# Tuning a nanobody against the dioxygenase AlkB

The target was the alpha-ketoglutarate-dependent dioxygenase AlkB from Actinomycetota.

Target sequence: MLAAQGSLLDSATEPTYDPAFGAATRTDLGRGAWLEVVPGWLAGAETLLDRVLEAAPWAAHERWMYDKVVAEPRLSTRGWSDPPDPVLGMAAVLGRRYELDLSAVSANLYRDGRDSVAWHGDTAGRRVATTVVAILVLGAPRRFLLRPRGGGLAHKMTPAHGDLLVMGGTCQRTWEHAVPKCAAAGVRVALMFREPGVF

Starting nanobody: QVQLQESGGGLEQPGGSLRLSCATSGVLSRFLFVGWYRQAPGKQRELVATFLNGKQPIYADFVEGRFTISRDNAKNTVYLQMNGLRPEDTAVYYCHAMKRTSRPFGVVNYWGQGTQVTVSS

The structures and binding effects described here were all predicted rather than measured, and could be mistaken.

## Around the target's Arg111 and Asp112

For arginine in place of the binder's Asn109, in CDR3, the model output was impaired binding. The asparagine had hydrogen bonded to target Asp112. Arginine formed a salt bridge with that aspartate but also came close to target Arg114, and the repulsion probably outweighed the new ion pair. The starting design remained the parent sequence, the best so far and the basis for the next variant.

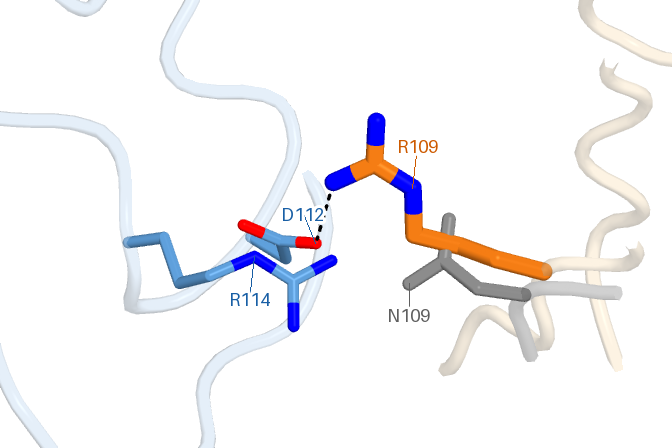
Arginine (orange) in place of the binder's Asn109 (gray), with target Asp112 and Arg114 in blue. Each close-up shows one of several predicted models, with close polar atoms joined by dashes; the text goes by what most predictions agree on, which may be fewer bonds.

The variant with glycine in place of Phe33, in CDR1, was predicted to engage the target far less strongly than the parent sequence did. The phenyl ring had rested against target Leu75, Leu109 and Arg111. Glycine left nothing to cover that largely hydrophobic patch, and the binder could no longer be placed reliably.

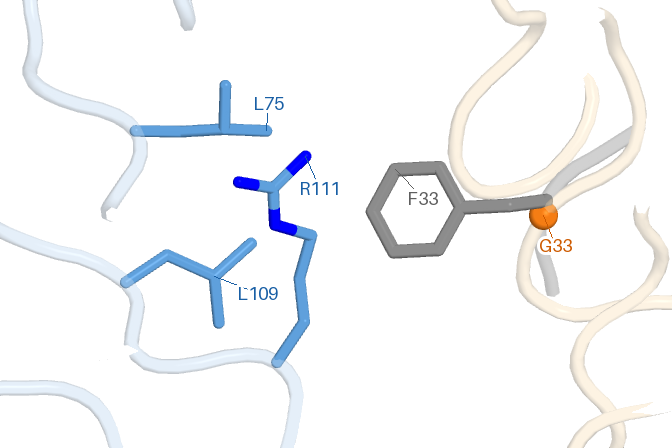
Glycine in place of Phe33, with target Leu75, Leu109 and Arg111.

In the computational screen, histidine in place of Phe33 was predicted to weaken binding greatly. No convincing bound arrangement emerged. Histidine kept a flat ring, but a smaller and more polar one, presumably a poor partner for the target's leucines.

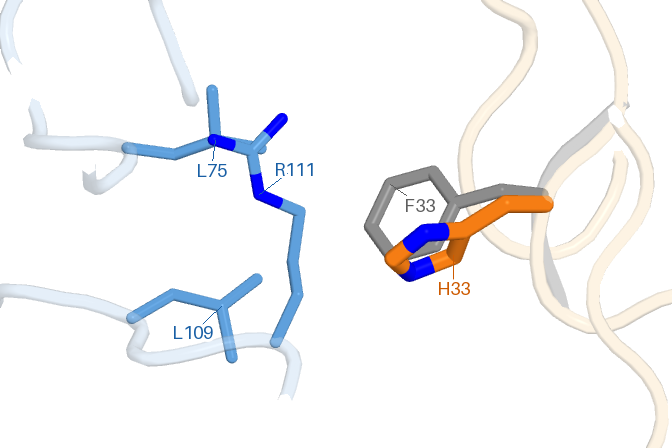
Histidine in place of Phe33, laid onto the parent's pose, with target Leu75, Leu109 and Arg111.

When tyrosine was modeled in place of Phe33, the complex was destabilized. The binder adopted a different pose, with the tyrosine against target Ala92 instead of the original patch. The only chemical difference was a hydroxyl, which suggested that the phenylalanine site had little room or little tolerance for a polar tip.

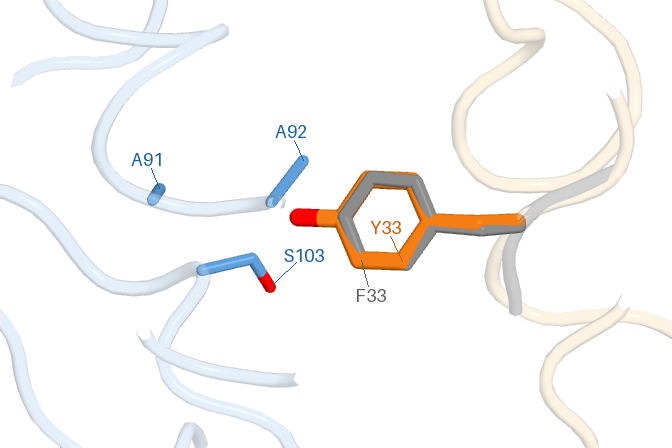
Tyrosine in place of Phe33, with the parent binder laid onto the variant's pose beside target Ala91, Ala92 and Ser103.

## CDR2 and the target's Trp58

Leucine in place of Ile58, in CDR2, returned a prediction of severely impaired binding. Isoleucine had leaned on target Trp58, whereas the leucine variant had no well-defined pose. These side chains are equal in size and similarly hydrophobic, so the fit may have depended on isoleucine's branch lying closer to the backbone.

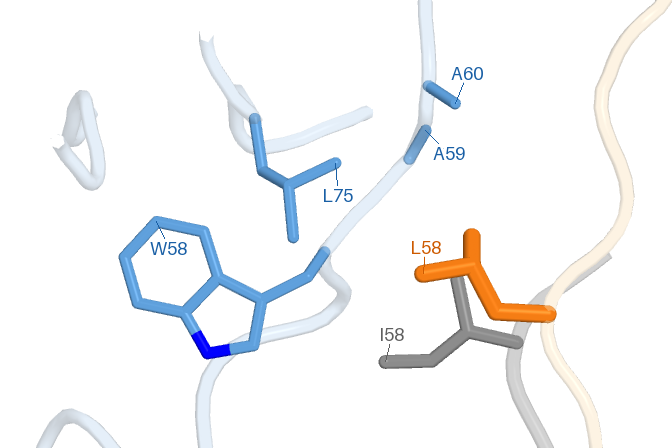
Leucine in place of Ile58, with target Trp58, Ala59, Ala60 and Leu75.

With phenylalanine in place of Leu52, also in CDR2, the binder was expected to hold the target much less strongly than the parent sequence did. Leu52 had likewise touched target Trp58, and the variant gave no trustworthy complex. An aromatic ring can pair well with tryptophan, but here it was perhaps too bulky and rigid.

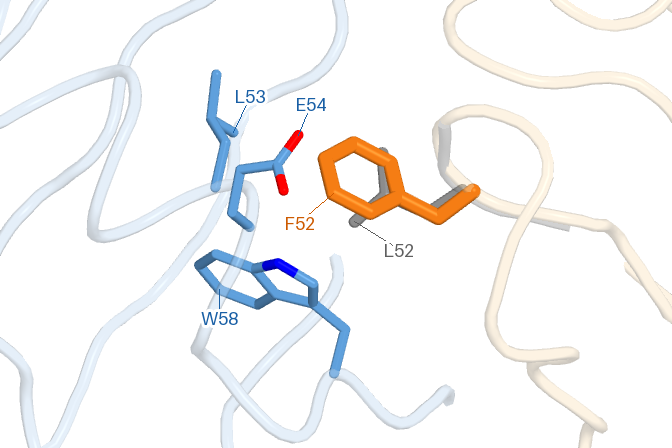
Phenylalanine in place of Leu52, with target Leu53, Glu54 and Trp58.

## Contacts across the CDR loops

Aspartate in place of Phe33 was predicted to weaken binding sharply. The ring's contacts with target Leu75, Leu109 and Arg111 gave way to an uncertain pose. A carboxylate might in principle have paired with the arginine, but burying a charge beside leucines is costly, and the lost nonpolar surface probably mattered more.

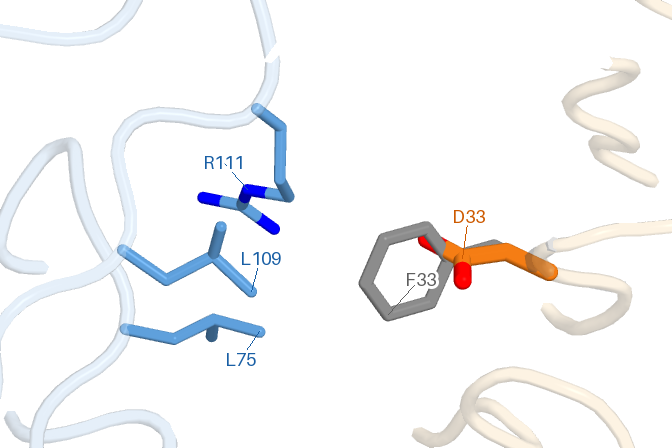
Aspartate in place of Phe33, laid onto the parent's pose, with target Leu75, Leu109 and Arg111.

Modeling asparagine in place of Phe105, in CDR3, strongly destabilized the complex. The phenylalanine had nestled among target Leu49, Gly139, Ala140 and His161, while its backbone hydrogen bonded to that of target Val187. With asparagine, no dependable binding mode was found. The short, polar amide probably could not fill the site or hold the loop in position for that backbone pairing.

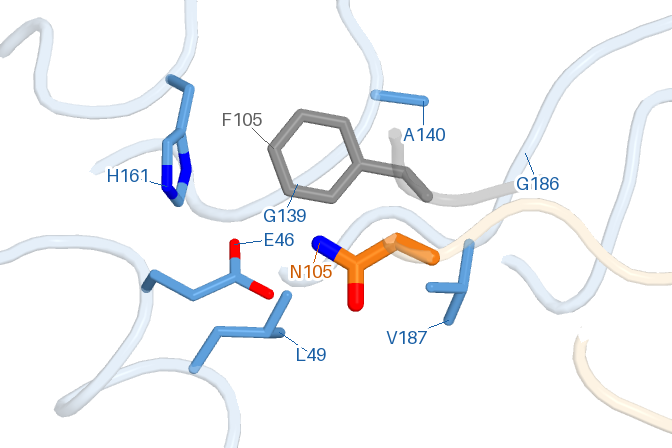
Asparagine in place of Phe105, laid onto the parent's pose, with target Leu49, Gly139, Ala140, His161 and Val187.

The computed result for arginine in place of Met98, in CDR3, was badly impaired binding. Methionine had lain against target Arg111, and the variant could not be positioned with confidence. The likely problem was a larger, positively charged side chain set against another positive charge.

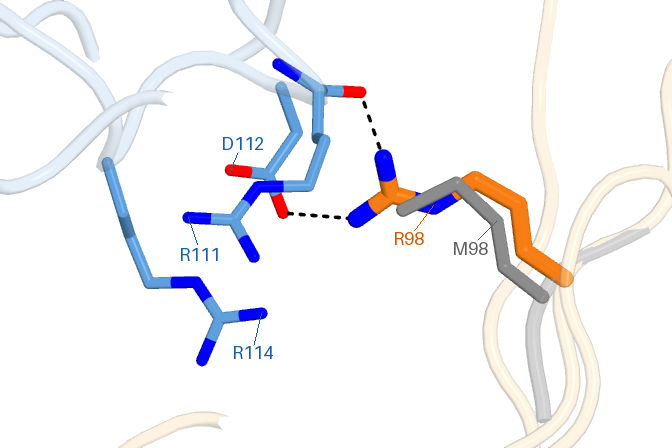
Arginine in place of Met98, with target Arg111, Asp112 and Arg114.

The variant carrying leucine in place of Lys55, in CDR2, was predicted to bind less strongly than the parent sequence. Lysine had formed a salt bridge with target Glu54, while leucine found no lasting partner. The substitution apparently gave up a charge pair without adding any packing.

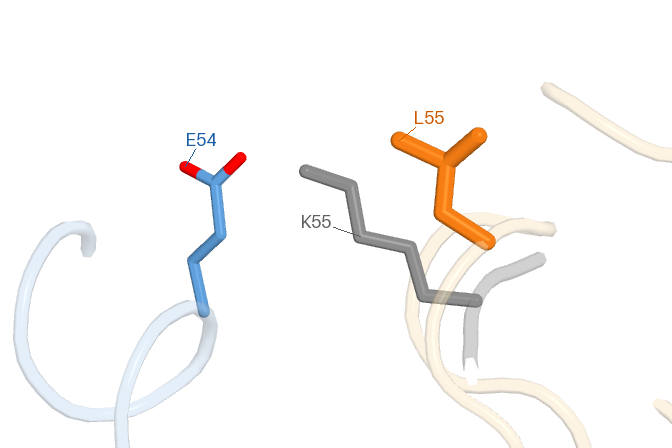
Leucine in place of Lys55, with target Glu54.

The screen predicted that arginine in place of Ile58 would weaken binding greatly. Where isoleucine had fitted against target Trp58, the variant had no credible pose. Arginine can stack on tryptophan, but this result and the leucine one both pointed to a need for isoleucine's particular shape. The parent sequence was still the starting design.

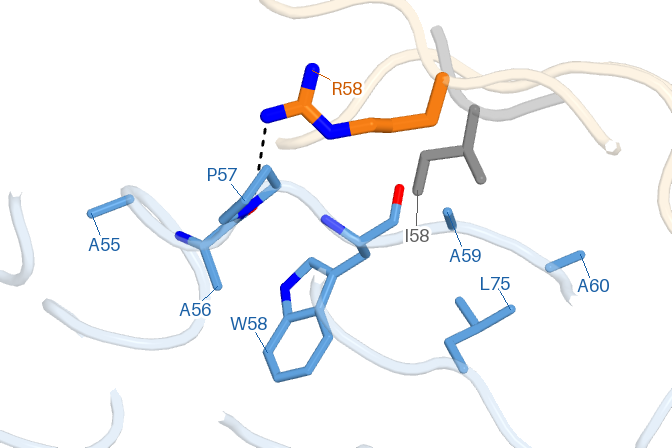
Arginine in place of Ile58, with target Pro57, Trp58, Ala59, Ala60 and Leu75.

## Along CDR3

When arginine was modeled in place of Pro104, the complex was stabilized. Proline had made no persistent contact, whereas arginine reached target Glu46 and formed a salt bridge. The gain plausibly came from giving an idle position an acidic partner, though removing proline may also have relaxed the loop. This variant became the parent sequence.

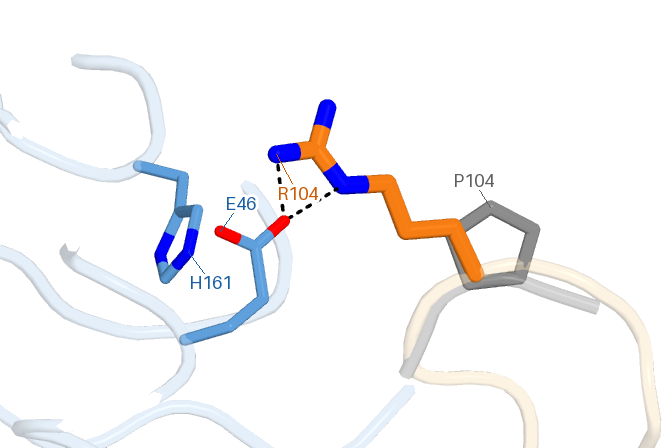
Arginine in place of Pro104, with target Glu46 and His161.

For asparagine in place of Val107, the model reported greatly impaired binding. Valine had only grazed target Arg111, Asp112, Ala185, Gly186 and Val187, and asparagine grazed the same residues apart from Asp112.

The larger changes lay elsewhere. The binder's framework Tyr37 lost its hydrogen bond to target Arg111, its Ile58 lost contact with target Ala59, and its Arg104 lost the salt bridge to target Glu46. Valine may therefore have supported the loop's shape and the seating of the binder, and it was retained.

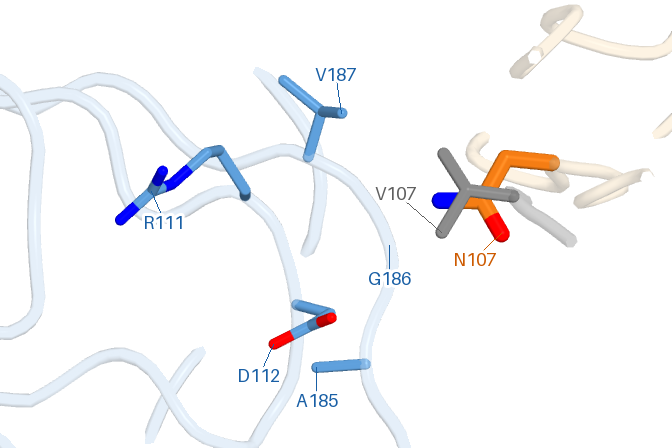
Asparagine in place of Val107, with target Arg111, Asp112, Ala185, Gly186 and Val187.

The variant with phenylalanine in place of Arg100 was predicted to engage the target more strongly than the parent sequence did. A salt bridge with target Asp50 was exchanged for packing against target Ala3 and Val187, and the binder's Phe105 gained contact with target Glu46. Salt bridges compete with water and can contribute little overall, so covering nonpolar surface was probably the better use of this position. Phe100 was carried forward with Arg104.

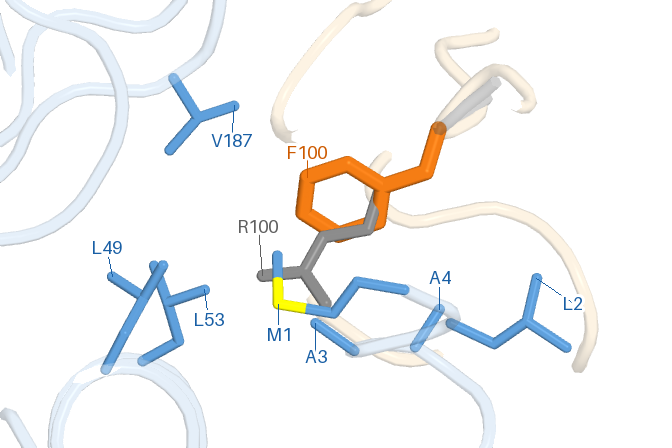
Phenylalanine in place of Arg100, with target Ala3, Leu49, Leu53 and Val187.

## Along the target's Glu46 to Ala56 stretch

Lysine in place of Gln56, in CDR2, was predicted to strengthen binding. Glutamine had lacked a consistent partner, but lysine hydrogen bonded to the backbone of target Glu54, Ala55 and Ala56. The binder's Leu52 also gained packing against target Leu53.

These target residues sat where a helix ended in a loop. Backbone carbonyls are left exposed at such a helix end, and the lysine's ammonium group probably capped them. Lys56 joined Phe100 and Arg104 in the parent sequence.

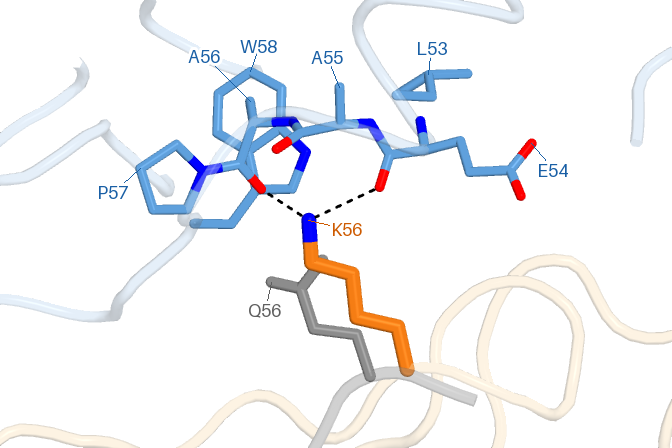
Lysine in place of Gln56, with target Leu53, Glu54, Ala55 and Ala56.

With tyrosine in place of Phe105, the modeled complex was destabilized. Tyrosine kept the packing against target Glu46, Leu49, Gly139, Ala140 and His161, preserved the backbone bond to target Val187, and added a hydrogen bond to target His161. The contacts did not explain the loss, although stripping water from the hydroxyl may have cost more than the new bond repaid. Phenylalanine stayed.

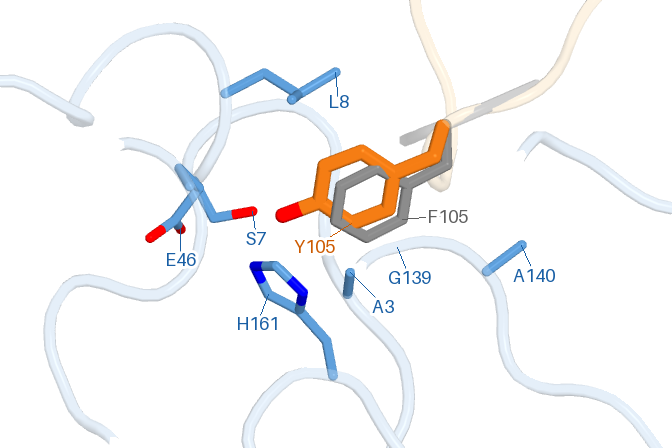
Tyrosine in place of Phe105, with target Glu46, Gly139, Ala140 and His161.

The prediction for lysine in place of Leu32, in CDR1, was impaired binding. Leucine had lightly touched target Val187, and lysine brushed target Leu53 instead. The binder's Asn53 gained a hydrogen bond to target Glu54, but its Phe33 lost packing against target Leu75 and Arg111, and its Leu52 came away from target Leu53. The charged side chain seemed to unsettle nearby hydrophobic contacts, and it was not kept.

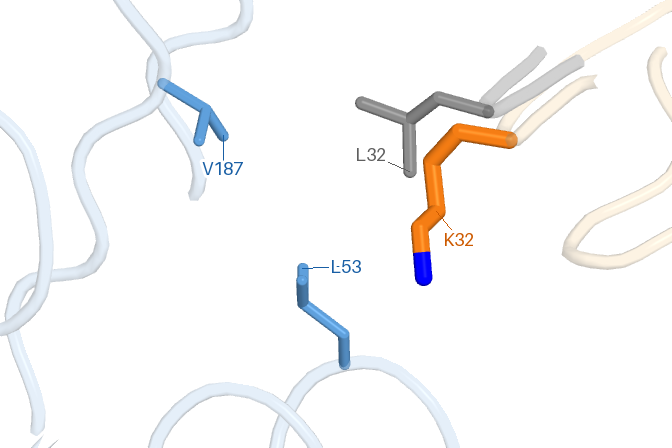
Lysine in place of Leu32, with target Leu53 and Val187.

The variant with alanine in place of Lys56 was computed to bind less strongly than the parent sequence. Alanine's methyl group could not replace the hydrogen bonds to the backbone of target Glu54, Ala55 and Ala56, and the binder's framework Asp61 lost its hydrogen bond to target His61. Binder Leu52, Lys55 and Asp61 gained packing against target Trp58, Glu54 and Glu62, respectively, but this apparently did not compensate. Lysine was retained.

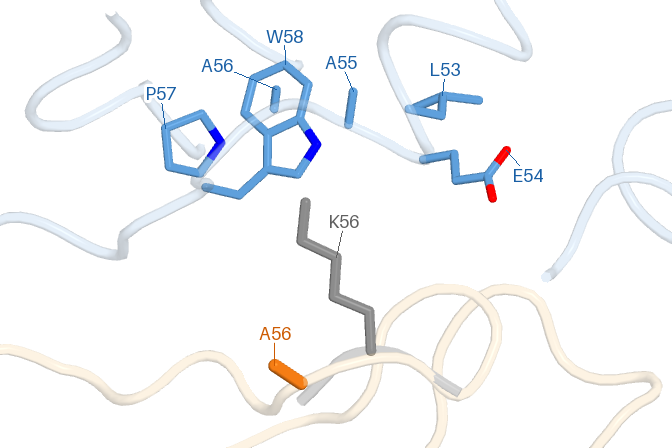
Alanine in place of Lys56, with target Glu54, Ala55, Ala56 and Trp58.

## The whole interface

The best design combined lysine in place of Gln56, phenylalanine in place of Arg100 and arginine in place of Pro104. It was predicted to bind far better than the starting nanobody, with a confidently modeled interface.

Final nanobody: QVQLQESGGGLEQPGGSLRLSCATSGVLSRFLFVGWYRQAPGKQRELVATFLNGKKPIYADFVEGRFTISRDNAKNTVYLQMNGLRPEDTAVYYCHAMKFTSRRFGVVNYWGQGTQVTVSS

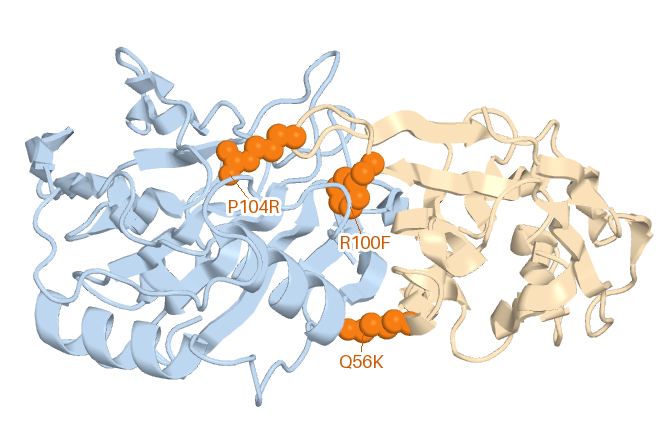
The final complex, with the target in pale blue, the binder in pale orange and the side chains that differ from the start as orange spheres.

The predictions favored a binder anchored by closely fitted hydrophobic side chains. Its Phe33 covered target Leu75, Leu109 and Arg111, and its Phe105 occupied the site around target Leu49 and His161. Binder Ile58 met target Trp58, binder Leu52 met target Leu53, and the uncharged Met98 of CDR3 lay along target Arg111. Every replacement tried at these positions fared worse, even conservative ones. The binder's Leu32 and Val107 were also preferred over the polar replacements tried, despite their light contact with the target.

Around those anchors, the predictions favored lysine at binder position 56 for the target's helix end, phenylalanine at 100 for target Val187, arginine at 104 for target Glu46 and a neutral asparagine at 109 for target Asp112. Lysine was preferred to leucine at 55. Framework Tyr37 and Asp61 supplied further polar contacts but were never varied.

The changes to avoid, by these predictions, were shrinking or reshaping the hydrophobic anchors, adding polar groups to them, and placing positive charge beside target Arg111 or Arg114.